Scientist: What surface does this antibody Fv cover on fibrinogen-related protein 1 isoform 4 from Penaeus vannamei?

Colleague: Mostly loops rich in aspartate, with some leucines, plus a bit of helix bearing a glutamate and a tyrosine. Structures and outcomes alike are computed: a model's assessment of the interface, not an assay, decides each verdict.

Scientist: I number each chain sequentially, without an antibody numbering scheme.

The target is MRPRRRVSARRTSGSGSGGWTTFLKRQQQSVQEDFARQWEEYRDGFGDVNSEHWLGLENLHKMTAAEPMVLRLEVKAFDGASRWAEWGTFSVADSETQYKLTVGDYSANSTLGDPLTFSRNISGMAFSTLDRDNDKLSLDCVEYYSSGGGWWYASCSDIKPTAPLTSSGRLNTLMTMWWTTSYPQWTSLKEVKFMFRPKERSEFCML

The starting Fv is VH: QVQLQQSGPELVRPGVSVKISCKGSGYTFSDHAMHWVKQSHAESLEWIGVIIIIFDEINYNQKFKDKATMTVDISSSTAYLELARLTSEDSAIYYCARAYNKKLFAAYWGQGTLVTVSS VL: DIVMTQTPKFLLVSAGDKVTITCKASQSVSSLITWYQQKPGQSPKLLIYYAQYRATGVPDRFTGSGYGTDFTFTISTVQAEDLAVYFCQQSRNYPYTFGGGTKVEIK

Backbone model:
Amino acid sequence: MRPRRRVSARRTSGSGSGGWTTFLKRQQQSVQEDFARQWEEYRDGFGDVNSEHWLGLENLHKMTAAEPMVLRLEVKAFDGASRWAEWGTFSVADSETQYKLTVGDYSANSTLGDPLTFSRNISGMAFSTLDRDNDKLSLDCVEYYSSGGGWWYASCSDIKPTAPLTSSGRLNTLMTMWWTTSYPQWTSLKEVKFMFRPKERSEFCML
Amino acid sequence: QVQLQQSGPELVRPGVSVKISCKGSGYTFSDHAMHWVKQSHAESLEWIGVIIIIFDEINYNQKFKDKATMTVDISSSTAYLELARLTSEDSAIYYCARAYNKKLFAAYWGQGTLVTVSS
Amino acid sequence: DIVMTQTPKFLLVSAGDKVTITCKASQSVSSLITWYQQKPGQSPKLLIYYAQYRATGVPDRFTGSGYGTDFTFTISTVQAEDLAVYFCQQSRNYPYTFGGGTKVEIK
Repeated sequence: MRPRRRVSARRTSGSGSGGWTTFLKRQQQSVQEDFARQWEEYRDGFGDVNSEHWLGLENLHKMTAAEPMVLRLEVKAFDGASRWAEWGTFSVADSETQYKLTVGDYSANSTLGDPLTFSRNISGMAFSTLDRDNDKLSLDCVEYYSSGGGWWYASCSDIKPTAPLTSSGRLNTLMTMWWTTSYPQWTSLKEVKFMFRPKERSEFCML
Repeated sequence: QVQLQQSGPELVRPGVSVKISCKGSGYTFSDHAMHWVKQSHAESLEWIGVIIIIFDEINYNQKFKDKATMTVDISSSTAYLELARLTSEDSAIYYCARAYNKKLFAAYWGQGTLVTVSS
Repeated sequence: DIVMTQTPKFLLVSAGDKVTITCKASQSVSSLITWYQQKPGQSPKLLIYYAQYRATGVPDRFTGSGYGTDFTFTISTVQAEDLAVYFCQQSRNYPYTFGGGTKVEIK
């Protein structure tokens, strides 16, 4: 029986880290969550909010449509190094667009290079799963590149955060999670977390 | 309309090599992965490997790494399987199989090439 | 290597019977399972992909289900022309291993 996924109304992961809602979490655990899911599961969400999980495209859409959101990516490498990136624009459109991603306004303060929009730009892409190919490559990015993990692939992407997670940072295949903008090509990451929160209004910020 | 035409049967002595061809027609050859599969008997299919032609990427079943060599000639729309240092255990039907659309799993199969290694 | 254990190895049935074939993977393959039919003297033919989707032109009597390690292929009302060997194959991890096959014969 698949565990029920809880939609969190809280903006934190319970750590008091500033109101963030996590939509994708990858970590080392005894039984890894299987991210080679089909469209309905990616739409509705899967996994356990206290471990590896996917929030759900419909939940992402509803929350990012309700108010402007910012995006944060946190990663941890096997050597213990931690890096992060932020984008000032993040939204996911409705099911009629196949949950089209909008992401932009990469923050220059980030310690991680922009893996979403700089080189292989995935902003504007519809979501792809095993059973729904919306990418721009002549081969299916989800099957070929991600080993079944869903994502907003173009041709394909600089990252594959839903690909199988390895137990070490050394790679010899394209079937594992890796990073091209801030790490040597073929680098697997130990932990990955994508989160979002409402964009703060500043009464002192004059446009 | 997808057609895969394989070369004819081979009867060979142990120790020689054989090269099987698979000509694809009715589609753009380089847009689809090509698999090779060995069938030793009616209930035994073994995956030899796949070539992802647009990336020139080849993935072998390690069991066949020292036995089989897969190549392609895009200009003639032909895939090749070379089997080295044949023994009686290599006697089988060998299939080429093209992937389904943009996917990686095999969908369109050639007619098979019988290889018989006789003492 | 992922071992695909396919059962039963042999079925003798009458026309109109329901046929059920199972494949069990030694580790999760998610839904990355295909089912093939090989009639006597013919090449394999794709029937089912991603565990549940019928390939173009495949009759409705052929269905598949399952996720993870346990997969089921069903012929709801078997016909004389369904005499064949049926194979599952996983495409989650290299090498893309096959099940041992199920020979279906019609009385």

What about light-chain Y to L at position 50? This CDR-L2 tyrosine packs against target L130 and hydrogen-bonds to E143.

Colleague: Computed binding goes up, so this becomes the parent sequence. Leucine packs against target L130 and D131, and its backbone bonds to Q38. Heavy-chain K103 gains a salt bridge to target E143, perhaps because the tyrosine no longer occupies that carboxylate.

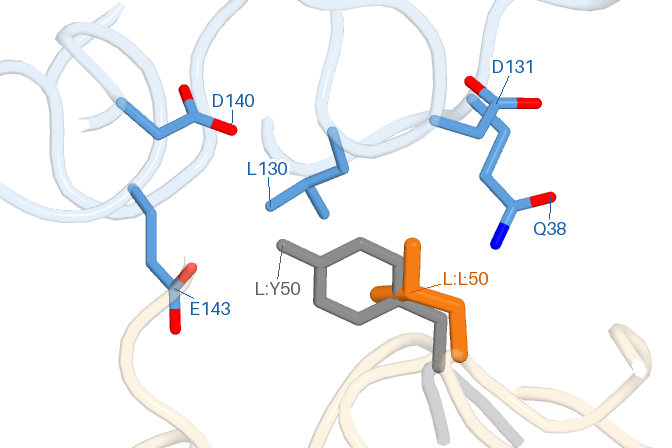
Light-chain Y to L at position 50 near target L130 and E143, with the old side chain gray, the new one orange and target residues blue. In every panel, a dashed line is a polar contact in that particular model; a bond that most other predictions lack is treated as absent in the text.

Scientist: Take heavy-chain I to L at position 52 and K to T at position 102, with light-chain L to F at position 50. I52 rests on target Y144, K102 in CDR-H3 forms salt bridges with target D133 and D135, and L50 touches target Q38, L130 and D131.

Colleague: That mutant scores far below the parent sequence, with no reliable placement on the target. Losing the lysine's charge is a plausible cause, though the substitutions aren't separated.

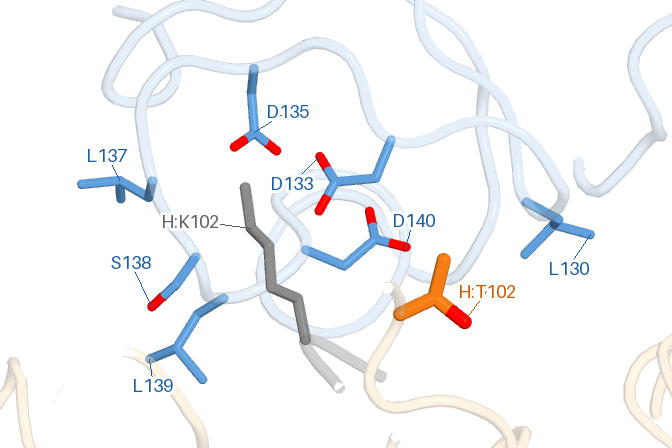
Heavy-chain K to T at position 102, with target D133, D135 and D140.

Scientist: And heavy-chain K to H at position 102 alone, replacing that partner of target D133 and D135?

Colleague: It is expected to reduce affinity sharply. Histidine still lies along target S138 to D140 and keeps the backbone bond to D140, but both salt bridges vanish. It is probably too short and too rarely charged to serve those aspartates.

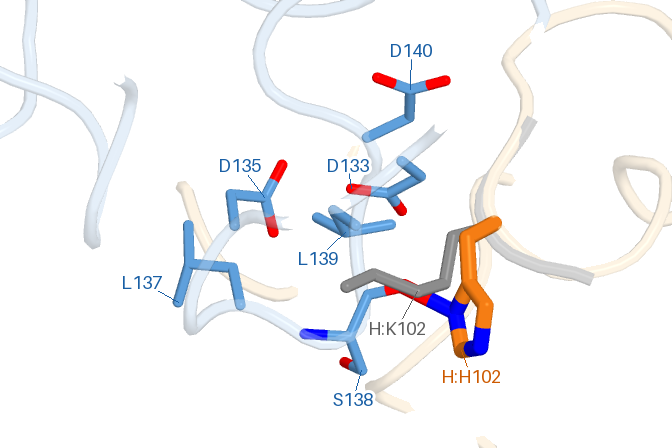
Heavy-chain K to H at position 102, with target D133, D135 and S138 to D140.

Scientist: Consider heavy-chain K to L at position 103, with light-chain S to R at position 28 and Y to F at position 53. K103 pairs with target D140 and E143, S28 grazes target D34, and Y53 hydrogen-bonds to target D131.

Colleague: Computed binding goes down steeply. Light-chain R28 gains a salt bridge to target D34, but F53 loses the hydrogen bond, and heavy-chain L103 sits against two carboxylates it cannot pair with. That mismatch may dominate, though it isn't isolated.

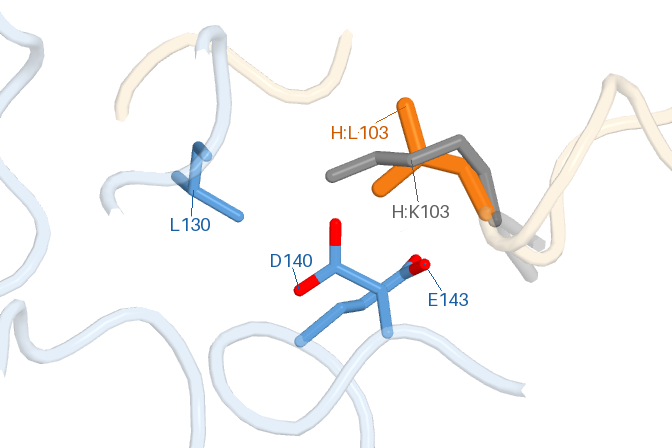
Heavy-chain K to L at position 103, with target L130, D140 and E143.

Scientist: How about heavy-chain F to Y at position 105, with light-chain S to P at position 30 and Y to H at position 53? F105 brushes target E143, while S30 and Y53 hydrogen-bond to target D34 and D131 respectively.

Colleague: This scores far below the parent sequence, and the complex is too uncertain to read. Proline lacks serine's hydroxyl and could distort CDR-L1, but any of the substitutions might be responsible.

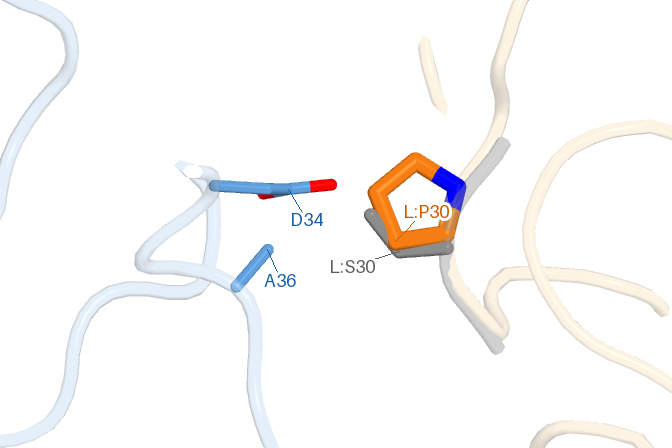
Light-chain S to P at position 30, with target D34 and A36.

Scientist: Suppose we combine heavy-chain I to S at position 54 with light-chain S to G at position 31 and L to Y at position 50. I54 packs on target L139, S31 bonds to target Q38, and L50 lies against target L130 and D131.

Colleague: A large drop in affinity is expected. Heavy-chain S54 hardly reaches the leucine, and light-chain G31 has no steady contact. Light-chain Y50 bonds to target E143 again, while heavy-chain K103 loses its bridge there. These losses may add up.

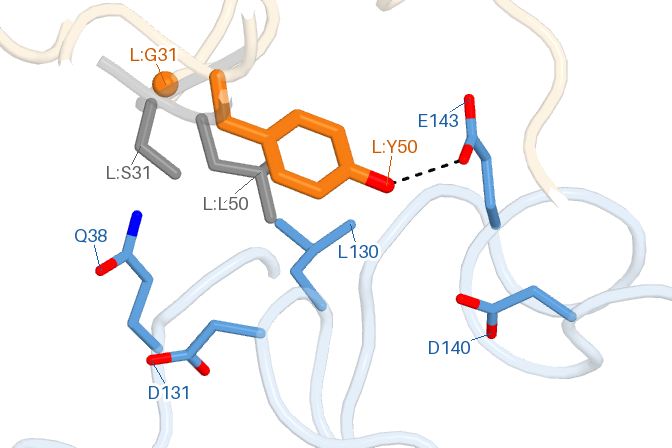
Light-chain L to Y at position 50 and S to G at position 31, with target Q38, L130 and E143.

Scientist: What does light-chain R to S at position 92 do? This CDR-L3 arginine pairs with target D34 and bonds to the S147 backbone.

Colleague: Computed binding goes down. Serine holds neither contact, presumably lacking the reach and charge, and light-chain S30 also loses its bond to target D34.

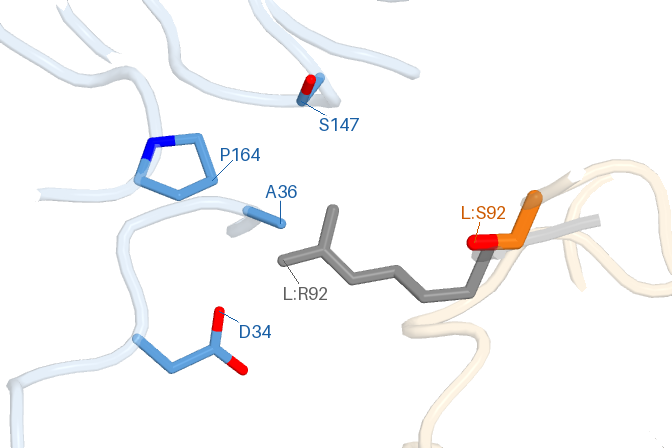
Light-chain R to S at position 92, with target D34 and S147.

Scientist: And heavy-chain K to F at position 102, in place of the salt bridges to target D133 and D135?

Colleague: The mutant scores far below the parent sequence and has no dependable binding mode. As with histidine, the likely trouble is that a ring cannot supply the positive charge this acidic loop favors.

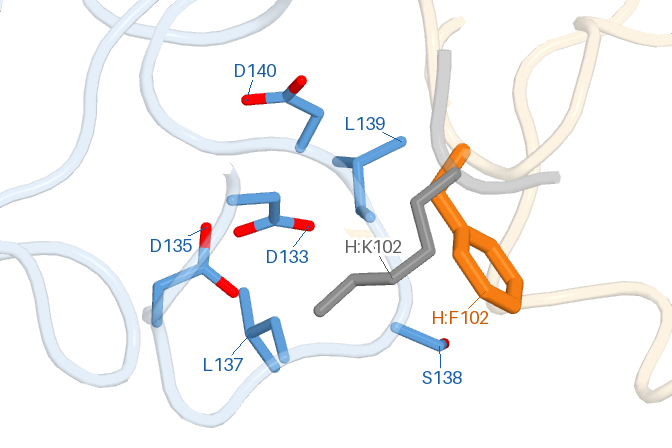
Heavy-chain K to F at position 102, with target D133, D135 and D140.

Scientist: What about heavy-chain A to G at position 99, a CDR-H3 residue with no steady target contact?

Colleague: It is expected to enhance affinity, and it joins the parent sequence. Glycine makes no steady contact either, though heavy-chain D31 now touches target S138 and light-chain Y67 touches target R2. The loop may settle differently, but direct contacts don't explain the gain.

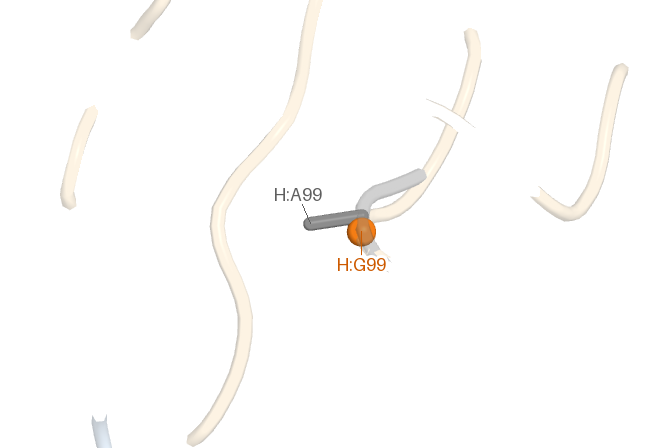
Heavy-chain A to G at position 99, with no target residue close enough to draw.

Scientist: Take heavy-chain F to W at position 55, with light-chain S to N at position 30 and L to P at position 50. F55 nestles among target L137, L139 and Y144, S30 bonds to target D34, and L50's backbone bonds to target Q38.

Colleague: Computed binding goes down a long way, leaving no trustworthy structure. Tryptophan might crowd the hydrophobic patch, and proline has no backbone NH to donate, but I can't apportion the loss.

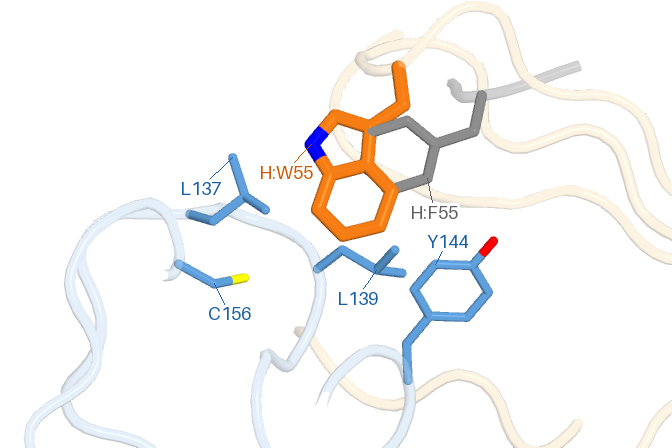
Heavy-chain F to W at position 55, with target L137, L139 and Y144.

Scientist: Light-chain S91 only skims target E143. What happens with S to K at position 91?

Colleague: That scores below the parent sequence. Lysine also only skims the glutamate and forms no salt bridge, so nearby opposite charge apparently isn't enough. The small contact shifts elsewhere don't clearly explain the drop.

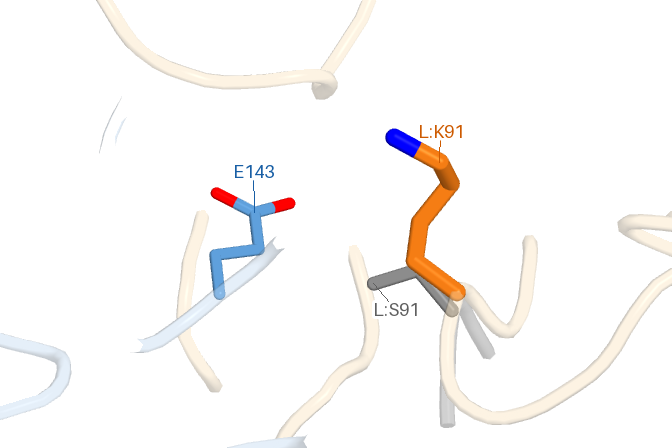
Light-chain S to K at position 91, with target E143.

Scientist: What about light-chain L to Y at position 50 by itself, where leucine contacts target Q38, L130 and D131?

Colleague: It is expected to reduce affinity greatly. Tyrosine keeps those contacts, yet heavy-chain K103 loses its packing and salt bridge with target E143. The larger ring may disturb that neighboring pair.

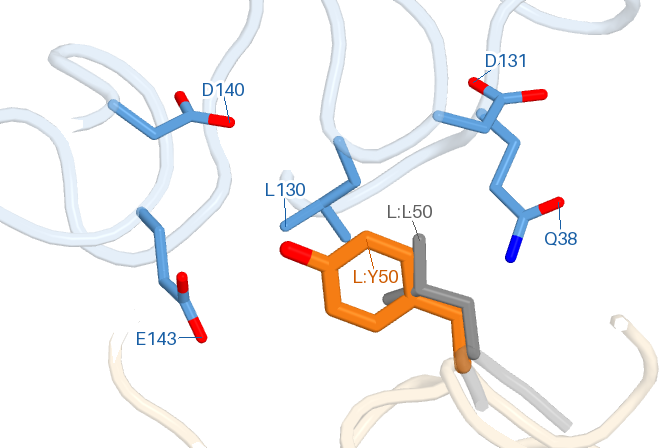
Light-chain L to Y at position 50, with target Q38, L130, D131 and E143.

Scientist: And light-chain S to Y at position 31, where serine hydrogen-bonds to target Q38?

Colleague: Computed binding is about level, so the parent sequence stays. Tyrosine packs against target R37, Q38 and E41 and bonds to E41. However, light-chain S30 loses its bond to target D34, and light-chain R92 swaps target S147 for D34. Gains and losses seem to cancel.

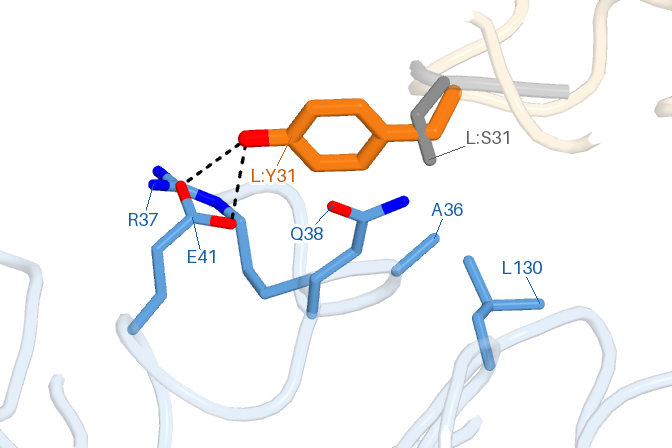
Light-chain S to Y at position 31, with target R37, Q38 and E41.

Scientist: Consider heavy-chain I to L at position 54, with light-chain L to I at position 32 and Y to H at position 53. I54 now just brushes target S138 and L139, L32 packs on target L130, and Y53 bonds to target D131.

Colleague: This scores above the parent sequence, and all three carry forward. Heavy-chain L54 packs against target L137 and L139, and light-chain I32 keeps target L130. Light-chain H53 rests on target D131 while bonding to Q38. Closer hydrophobic fit may help, but the credit belongs to the set.

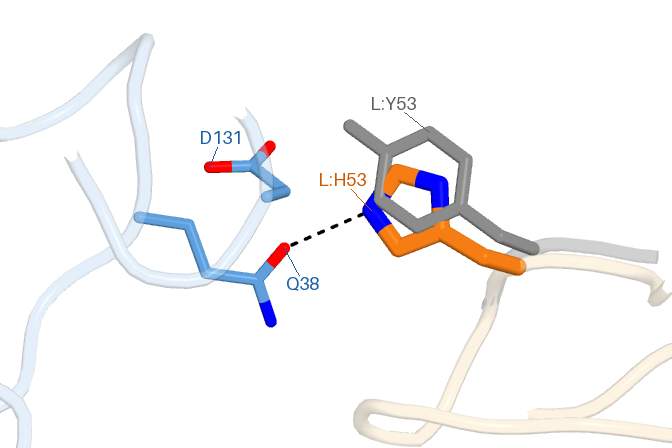
Light-chain Y to H at position 53, with target Q38 and D131.

Scientist: How about heavy-chain D to K at position 31 and L to I at position 54, with light-chain L to Y at position 50? D31 now hydrogen-bonds to target S138, L54 covers target L137 and L139, and L50 touches target Q38, L130 and D131.

Colleague: Computed binding goes down. Heavy-chain K31 loses the hydrogen bond, and I54 loses target L137. Light-chain Y50 adds a bond to target E143, and this time heavy-chain K103 keeps its bridge. The tyrosine is suspect given its effect alone, but that bridge can't be the whole explanation.

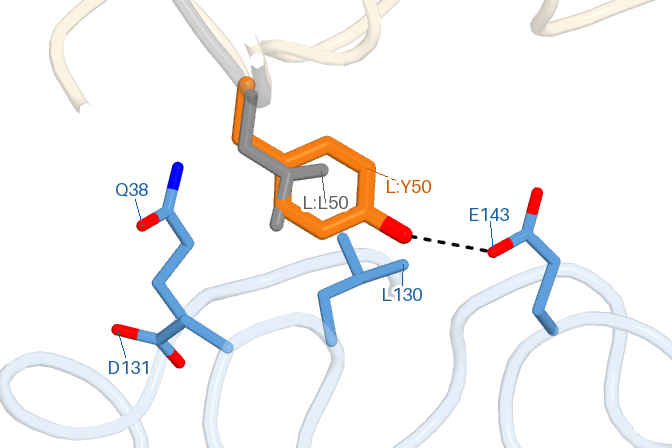
Light-chain L to Y at position 50, with target Q38, L130, D131 and E143.

Scientist: Take heavy-chain F to V at position 55 and L to R at position 104, with light-chain L to W at position 50. F55 packs on target L137, L139 and Y144, L104 on target E143 and Y144, and L50 on target L130 and D131.

Colleague: The mutant scores far below the parent sequence, with no credible docked arrangement. Shrinking one hydrophobic side chain, charging another and enlarging a third could each spoil the fit.

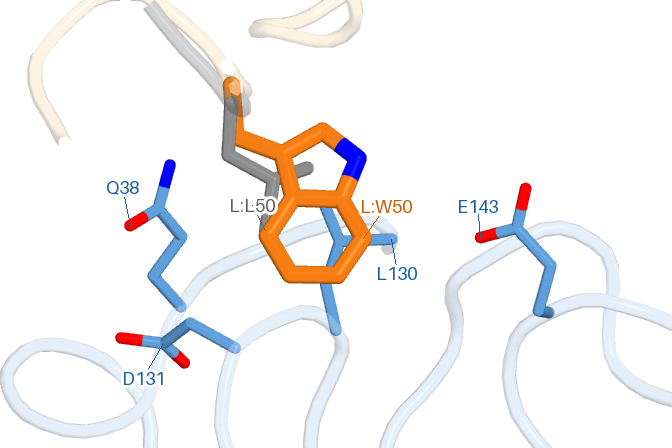
Light-chain L to W at position 50, with target Q38, L130, D131 and E143.

Scientist: What about heavy-chain D to K at position 31, A to V at position 33 and E to D at position 57? D31 bonds to target S138, A33 grazes target L139 and Y144, and E57 scarcely reaches target L174.

Colleague: Together they are expected to enhance affinity, and they enter the parent sequence. Heavy-chain D57 hydrogen-bonds to target Y144, K31 packs on target S138, and V33 grazes target L139, which L54 no longer packs against. The new bond may help, as may less negative charge facing an acidic surface, though neither is isolated.

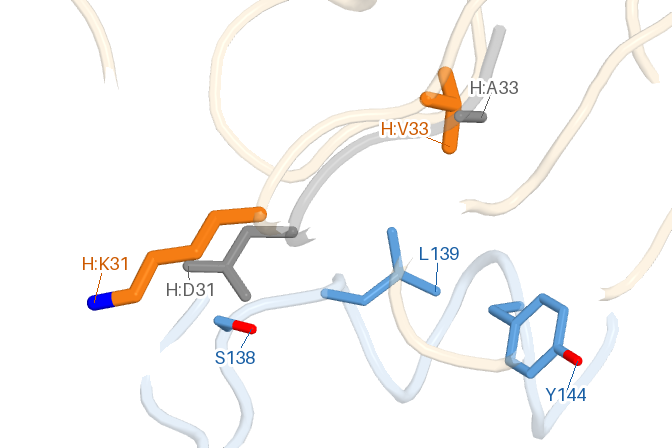
Heavy-chain D to K at position 31 and A to V at position 33, with target S138, L139 and Y144.

Scientist: Which design is best overall?

Colleague: That one, which scores far above the start and has a confidently predicted interface. It carries heavy-chain K31, V33, L54, D57 and G99, with light-chain I32, L50 and H53.

Its sequence is VH: QVQLQQSGPELVRPGVSVKISCKGSGYTFSKHVMHWVKQSHAESLEWIGVIIILFDDINYNQKFKDKATMTVDISSSTAYLELARLTSEDSAIYYCARGYNKKLFAAYWGQGTLVTVSS VL: DIVMTQTPKFLLVSAGDKVTITCKASQSVSSIITWYQQKPGQSPKLLIYLAQHRATGVPDRFTGSGYGTDFTFTISTVQAEDLAVYFCQQSRNYPYTFGGGTKVEIK

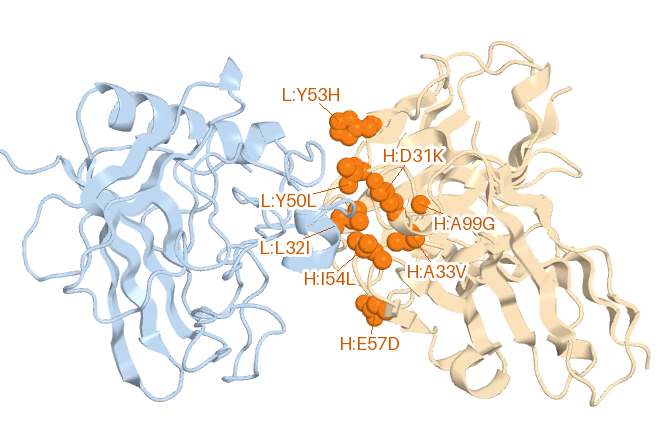
The final complex, with the target pale blue, the binder pale orange and side chains that differ from the start as orange spheres.

Scientist: What does this target want from a binder?

Colleague: The predictions favor long, positive side chains that reach its carboxylates: heavy-chain K102 for target D133 and D135, and heavy-chain K103 for target D140 and E143. They favor hydrophobic heavy-chain residues at 52, 54, 55 and 104 over target L137, L139 and Y144, with heavy-chain D57 bonding to that tyrosine.

On the light chain, they favor aliphatic residues at 32 and 50 against target L130, polar partners at 30, 31, 52, 53 and 67 for target D34, R37 and Q38, and arginine over serine at 92. They disfavor rings at heavy-chain 102, tyrosine at light-chain 50, and a lysine at light-chain 91 that finds no partner.